Interviewer: The target is a Methylococcaceae exosortase system-associated protein, TIGR04073 family: MKQFRTLTLATAFALMTLASGAQADSAQKFGRGLAGMTCGVLELPGNIVKETRAKGPIGIPVGLALGVGMIVTRELVGVYEFLTAPFPVPPGFRPILSPEYPWDYFK

The starting nanobody, numbered sequentially, is: DVQLVESGGGLVQPGGSLRLSCAASESISSLTPLAWYRQGPGEQRELVAVIFALGITVYADSVKGRFTISRDNAKNMVYLLMSNLRPEDTAVYYCNRYDDEPWGQGTQVTVSS

Designer: All structures and binding outcomes here are predicted from models of the complex, not measured.

Interviewer: What does D99E do to the nanobody?

Designer: Asp99 in CDR3 forms a salt bridge with target Lys50 and a backbone hydrogen bond to Ser98. Predicted affinity is essentially unchanged, so the starting design remains our template. Glutamate keeps both interactions, and its extra packing against Lys50 apparently adds little.

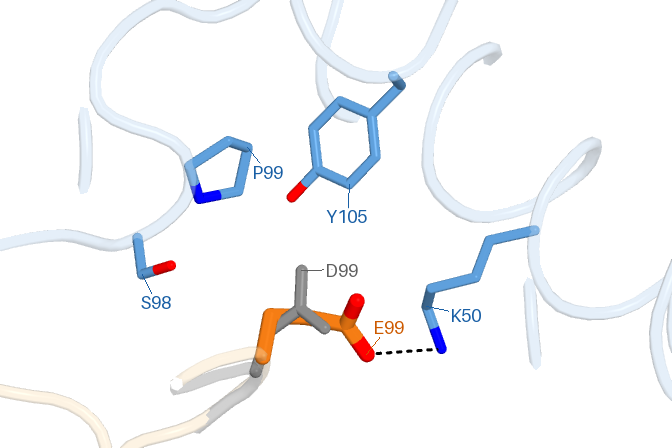
D99E, with the old side chain gray, the new one orange, and target Lys50, Ser98, Pro99 and Tyr105 blue. Here and below, any dashes link polar atoms that lie close in one sampled model; only those that persist from model to model count as bonds in the text.

Interviewer: And T32D+F52A+D100E?

Designer: Thr32 grazes target Ile96, Phe52 lies against Leu66, Gly69 and Met70, and Asp100 meets Ser98. This is a poorer predicted binder. The pose shifts, Ala52 touches target Ala65, and neither new acid makes a steady contact. Losing the ring may be responsible, but the changes are not separated.

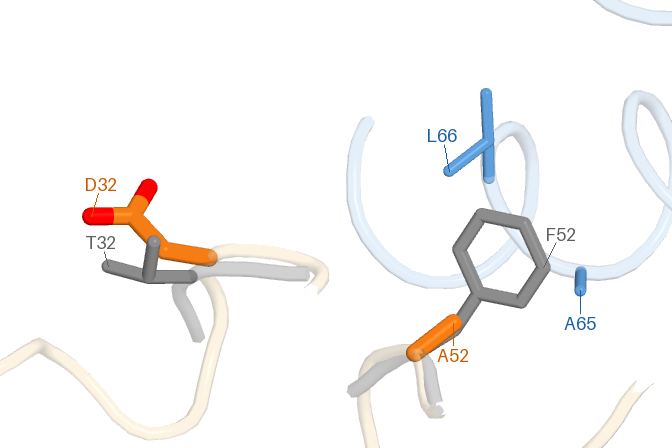
F52A+T32D near target Ala65 and Leu66, with the old binder overlaid on the new pose.

Interviewer: What about P33N?

Designer: Pro33 in CDR1 rests against target Thr73 and Leu97. Predicted affinity decreases sharply. Asparagine hydrogen-bonds to Thr73 but loses Leu97, and binder Ala53 loses its backbone hydrogen bond to Thr73. Proline's rigid ring probably helps seat both loops.

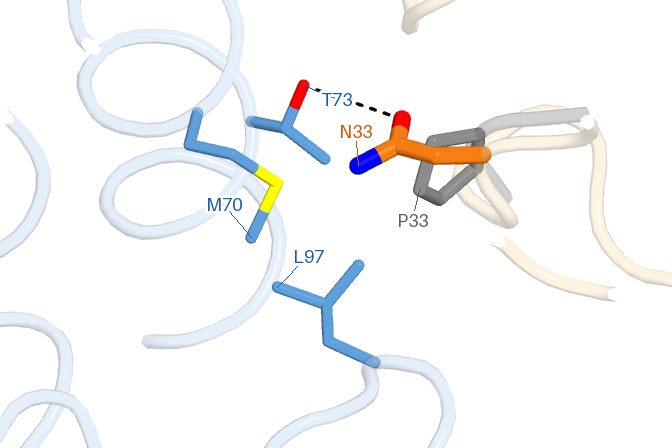
P33N beside target Met70, Thr73 and Leu97.

Interviewer: How does L31G fare?

Designer: Leu31 covers a hydrophobic patch on a target helix: Leu76, Val77 and Tyr80. Predicted affinity decreases. Glycine only skims target Thr73, Val77 and Leu97, presumably leaving the patch exposed.

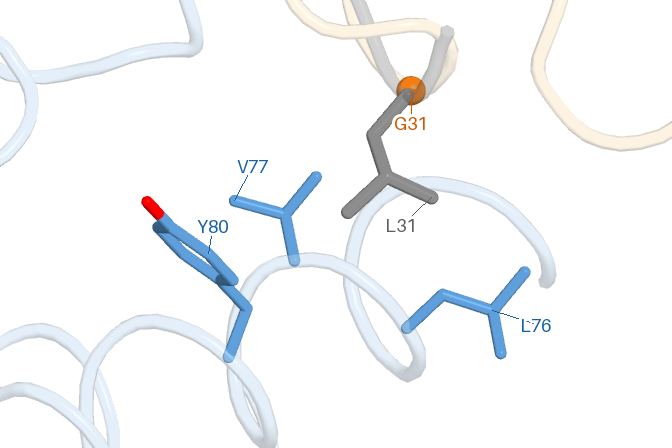
L31G beside target Leu76, Val77 and Tyr80.

Interviewer: What happens with D99Q?

Designer: This replaces the aspartate that contacts target Lys50 and Ser98. Predicted affinity increases, and the design becomes the template. Glutamine packs against and hydrogen-bonds with target Lys50, Ser98 and Tyr105. That network seems to outweigh losing the salt bridge, binder Tyr98's bond to Lys50 and binder Asp100's packing. Glutamate has similar reach without the benefit, which points to the amide, both a hydrogen-bond donor and an acceptor.

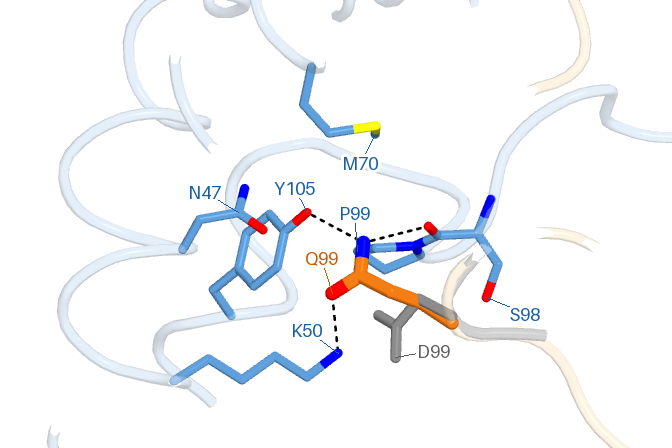
D99Q among target Asn47, Lys50, Ser98 and Tyr105.

Interviewer: And I56Y in CDR2?

Designer: Ile56 contacts target Val72. Predicted affinity holds level, and the template stays. Tyrosine meets target Ala65 and Gly69 and bonds to Ala65's backbone, but binder Ala53 and Leu54 lose Thr73 and Val72, respectively. Gains and losses may cancel.

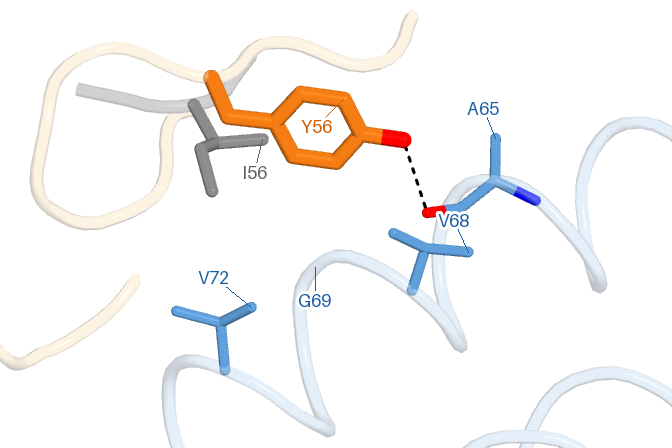
I56Y near target Ala65, Val68, Gly69 and Val72.

Interviewer: What does T32D do alone?

Designer: Thr32 only brushes target Ile96. There is no clear shift in predicted affinity, so threonine stays. Aspartate makes glancing contact with target Arg94 and Ile96, probably too loose to matter. Binder Arg97 gains a bond to target Pro95's backbone but approaches the like-charged Arg94.

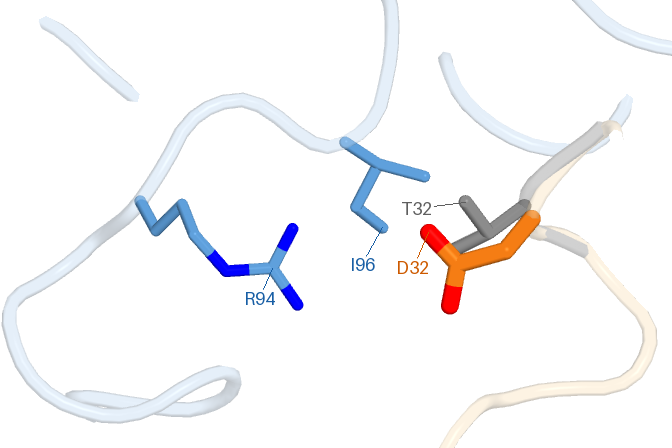
T32D beside target Arg94 and Ile96.

Interviewer: How about V58Y?

Designer: Val58 in CDR2 sits against target Ala65 and Leu66. The design is a better predicted binder and becomes the template. Tyrosine keeps both contacts and reaches target Val62, likely burying more of the hydrophobic helix face.

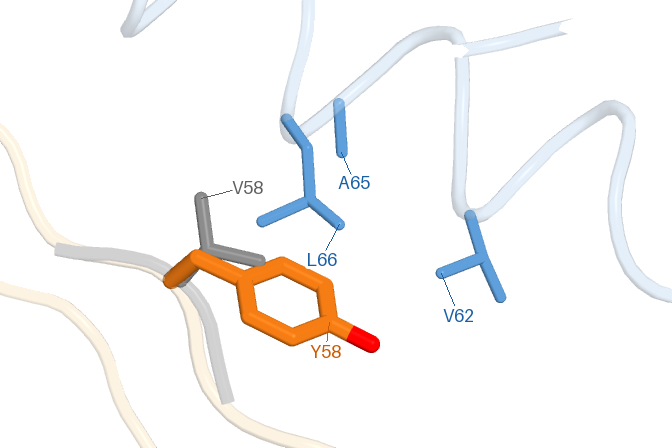
V58Y beside target Val62, Ala65 and Leu66.

Interviewer: And F52W?

Designer: Phe52 covers target Leu66, Gly69 and Met70. Predicted affinity decreases. Tryptophan keeps those contacts and adds Thr73, but binder Ala53 loses its hold on Thr73, and binder Leu54 leaves Val72. The larger ring seems to push its neighbors off the helix.

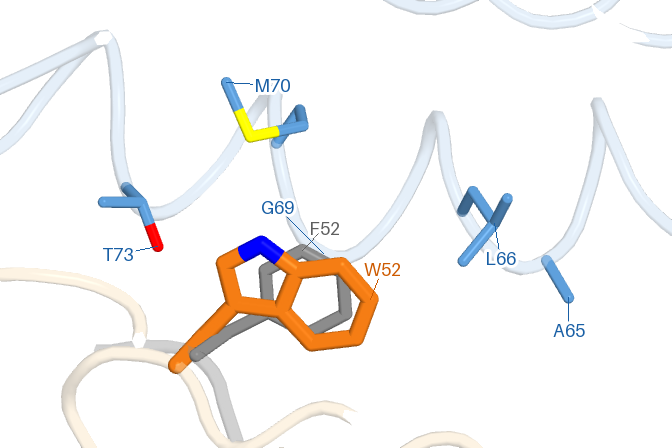
F52W against target Leu66, Gly69, Met70 and Thr73.

Interviewer: What comes of T32I+V50Y+F52S?

Designer: Thr32 and Val50 lightly touch target Ile96 and Leu66, respectively, while Phe52 covers Leu66, Gly69 and Met70. It is a far poorer predicted binder. No reliable pose emerges, so contacts cannot explain the result.

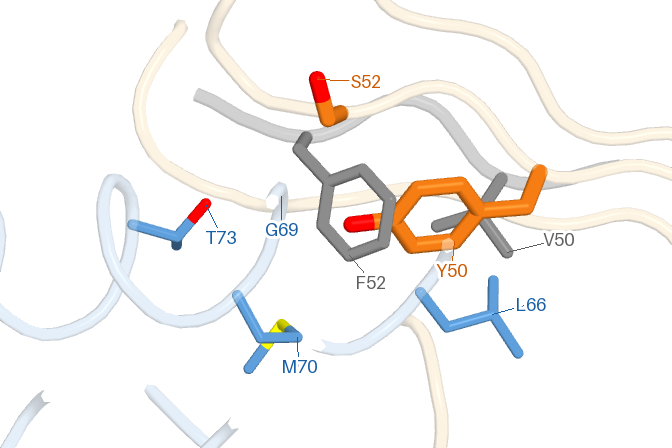
F52S+V50Y near target Leu66, Gly69, Met70 and Thr73.

Interviewer: And F52A+A53S+Q99D?

Designer: Phe52 covers that same patch, Ala53 holds target Thr73, and Gln99 bonds to Lys50, Ser98 and Tyr105. Predicted affinity decreases steeply. The binder's placement is uncertain. Removing the ring and the glutamine network together is plausibly costly, but no single change can be blamed.

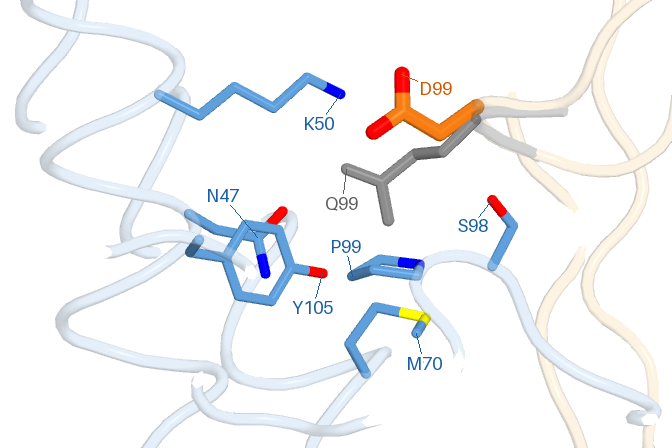
Q99D near target Lys50, Ser98 and Tyr105, with the variant overlaid on the earlier pose.

Interviewer: What about D100N?

Designer: Asp100 makes only marginal contact with target Ser98. Predicted affinity stays about the same, and the template is kept. Asparagine is equally peripheral. Binder Asp1 gains a salt bridge to target Arg94 while Gln99 loses a backbone bond to Ser98, possibly an even trade.

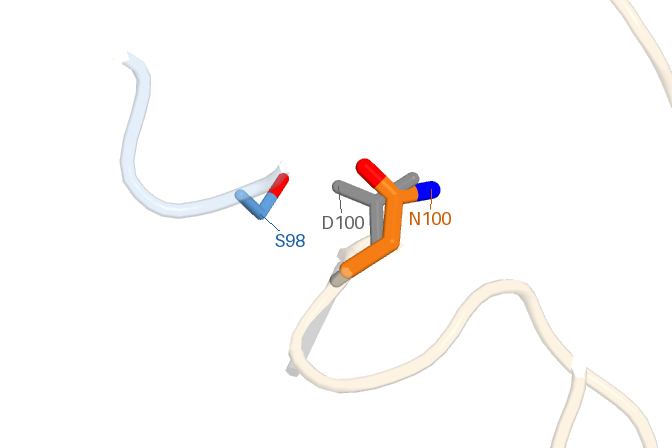
D100N beside target Ser98.

Interviewer: How does Y98L turn out?

Designer: Tyr98 in CDR3 hydrogen-bonds to target Asn47 and leans on Leu66 and Met70. The result is a much poorer predicted binder. Leucine retains only Met70, and although binder Gln99 picks up Asn47, CDR2 loses contacts with Thr73 and Val72. Tyrosine probably suits this spot by serving both polar and hydrophobic partners.

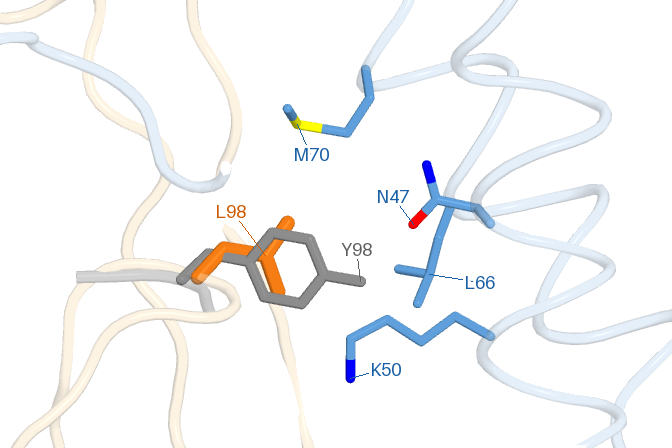
Y98L among target Asn47, Lys50, Leu66 and Met70.

Interviewer: And Y58I?

Designer: Tyr58 spans target Val62, Ala65 and Leu66. Predicted affinity decreases. Like the original valine, isoleucine misses Val62, suggesting that reach matters here as well as hydrophobicity.

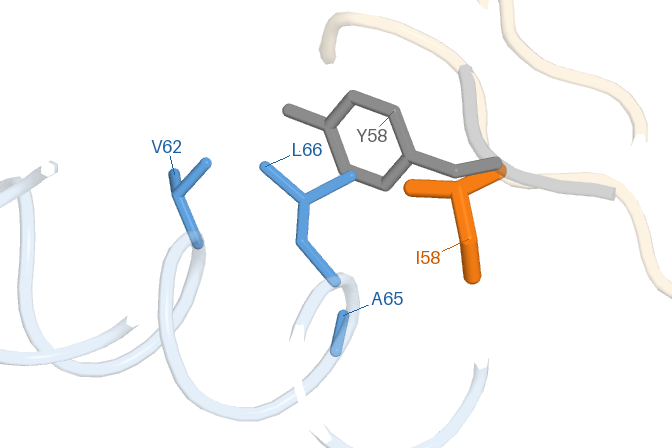
Y58I beside target Val62, Ala65 and Leu66.

Interviewer: What does F52S do by itself?

Designer: It replaces the ring over target Leu66, Gly69 and Met70. Predicted affinity decreases greatly. Serine merely grazes target Thr73, while binder Ala53 loses Thr73 and Leu31 trades target Leu76 for Ile96. A small polar group likely leaves this hydrophobic center unfilled.

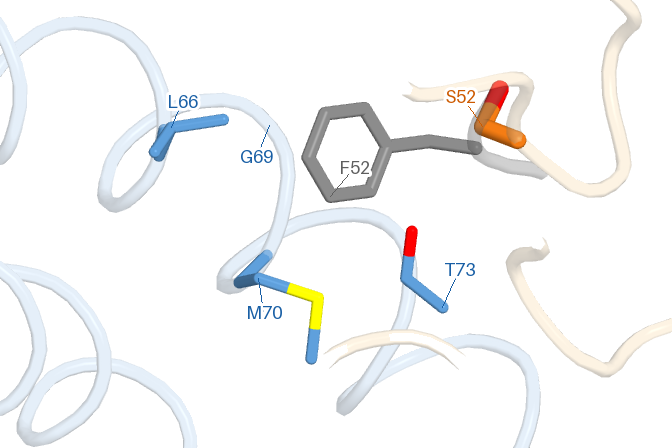
F52S near target Leu66, Gly69, Met70 and Thr73.

Interviewer: And T32D+F52M+D100N?

Designer: Thr32 and Asp100 skim target Ile96 and Ser98, respectively, and Phe52 covers Leu66, Gly69 and Met70. Predicted affinity increases, so all three changes enter the template. Asp32 takes over from binder Glu26 in a salt bridge with target Arg94. Met52 covers Gly69 and Met70, while binder Val50 settles against Leu66. Flexible methionine may fit more easily. T32D and D100N were each neutral alone, but F52M never appears alone, so the gain may need the combination.

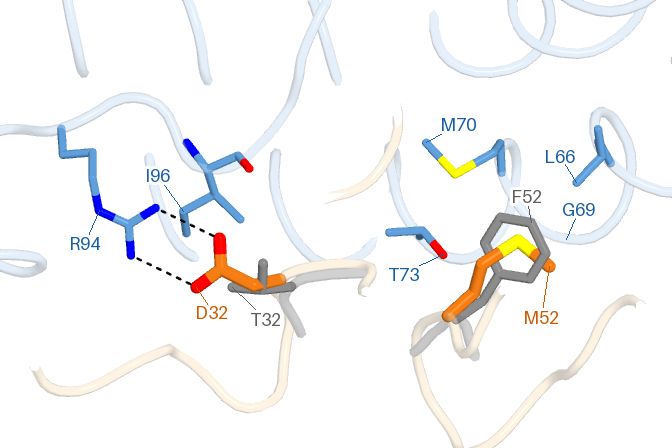
F52M+T32D near target Leu66, Gly69, Met70 and Arg94.

Interviewer: What about L31V?

Designer: Leu31 lies across target Leu76, Val77 and Tyr80. This makes a poorer predicted binder. Valine reaches only Val77, and target Arg94 switches from binder Asp32 back to Glu26. As with glycine, the residue appears too small for the patch.

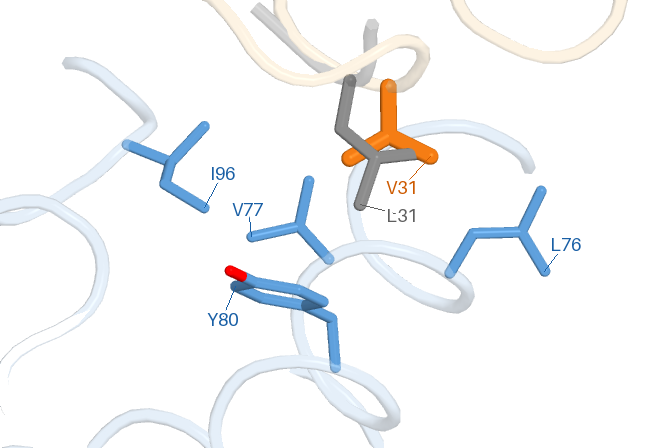
L31V near target Leu76, Val77, Tyr80 and Ile96.

Interviewer: How does L31I+L54Q+Y58V fare?

Designer: Leu31 covers that patch, Leu54 touches target Val72 and Leu76, and Tyr58 spans Val62, Ala65 and Leu66. Predicted affinity decreases. Ile31 keeps all three partners, but Gln54 loses Val72, Val58 loses Val62, and binder Asp32 again cedes its salt bridge. Reduced hydrophobic coverage is a plausible cause, consistent with the earlier designs at position 58, though each change's share is unknown.

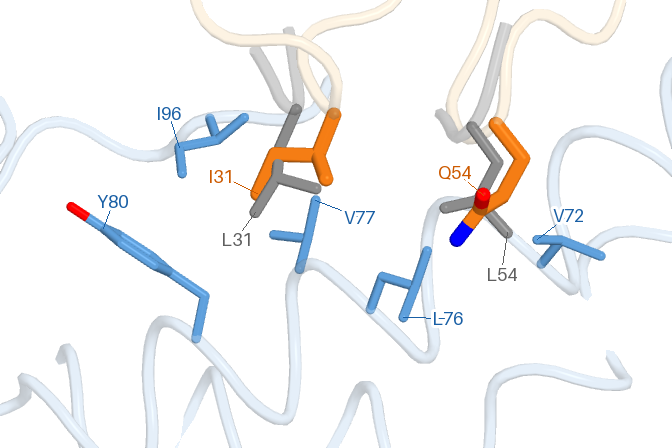
L31I+L54Q near target Val72, Leu76, Val77 and Tyr80.

Interviewer: And V50W?

Designer: Val50 in CDR2 rests on target Leu66. There is a large decrease in predicted affinity. Tryptophan reaches target Gly69 and Met70 instead, while binder Pro33 loses Met70 and Ala53 loses Thr73. Its bulk probably crowds an occupied surface.

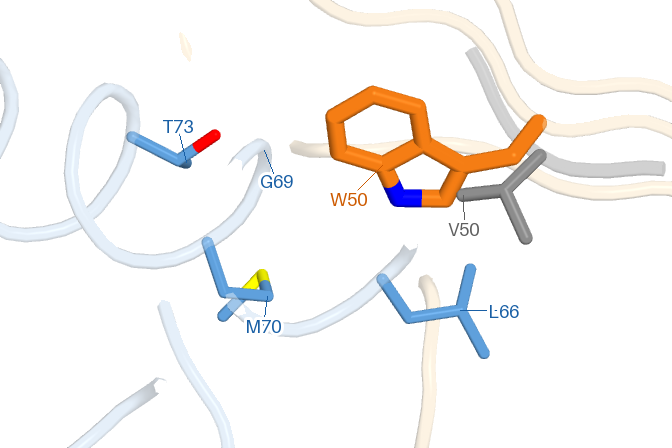
V50W against target Leu66, Gly69, Met70 and Thr73.

Interviewer: Which design comes out best overall?

Designer: The template carrying T32D+F52M+V58Y+D99Q+D100N is a far better predicted binder than the start, with a confidently modeled interface: DVQLVESGGGLVQPGGSLRLSCAASESISSLDPLAWYRQGPGEQRELVAVIMALGITYYADSVKGRFTISRDNAKNMVYLLMSNLRPEDTAVYYCNRYQNEPWGQGTQVTVSS

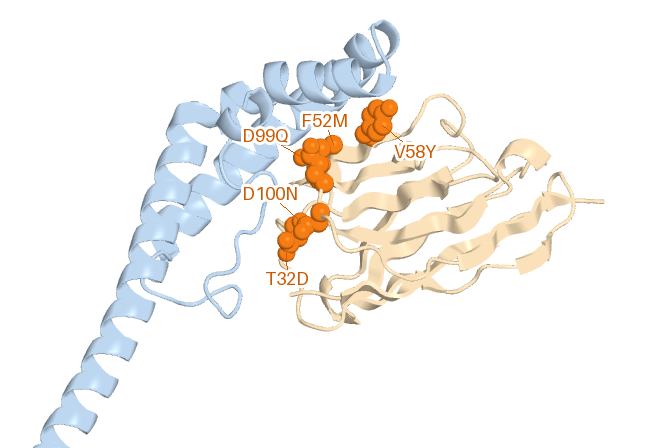
The whole complex, with the target pale blue, the binder pale orange and the changed side chains as orange spheres.

Interviewer: What does this target want from a binder?

Designer: The predictions favor hydrophobic coverage of the target's helical surface from Val62 to Tyr80. On the binder, that means leucine's reach at 31, proline at 33, compact valine at 50, a fitted hydrophobic residue such as methionine or phenylalanine at 52, and tyrosine at 58. At the polar edge, they favor Tyr98 bonding to target Asn47 and Gln99 linking target Lys50, Ser98 and Tyr105. Binder Asp32 can pair with target Arg94, though it accompanies a gain only alongside Met52 and Asn100.

They disfavor small residues at 31 and 52, shorter side chains at 58 and 98, and tryptophan at 50 or 52. Several of the poorest predicted binders also lose the bond from binder Ala53's backbone to target Thr73, so it appears worth preserving.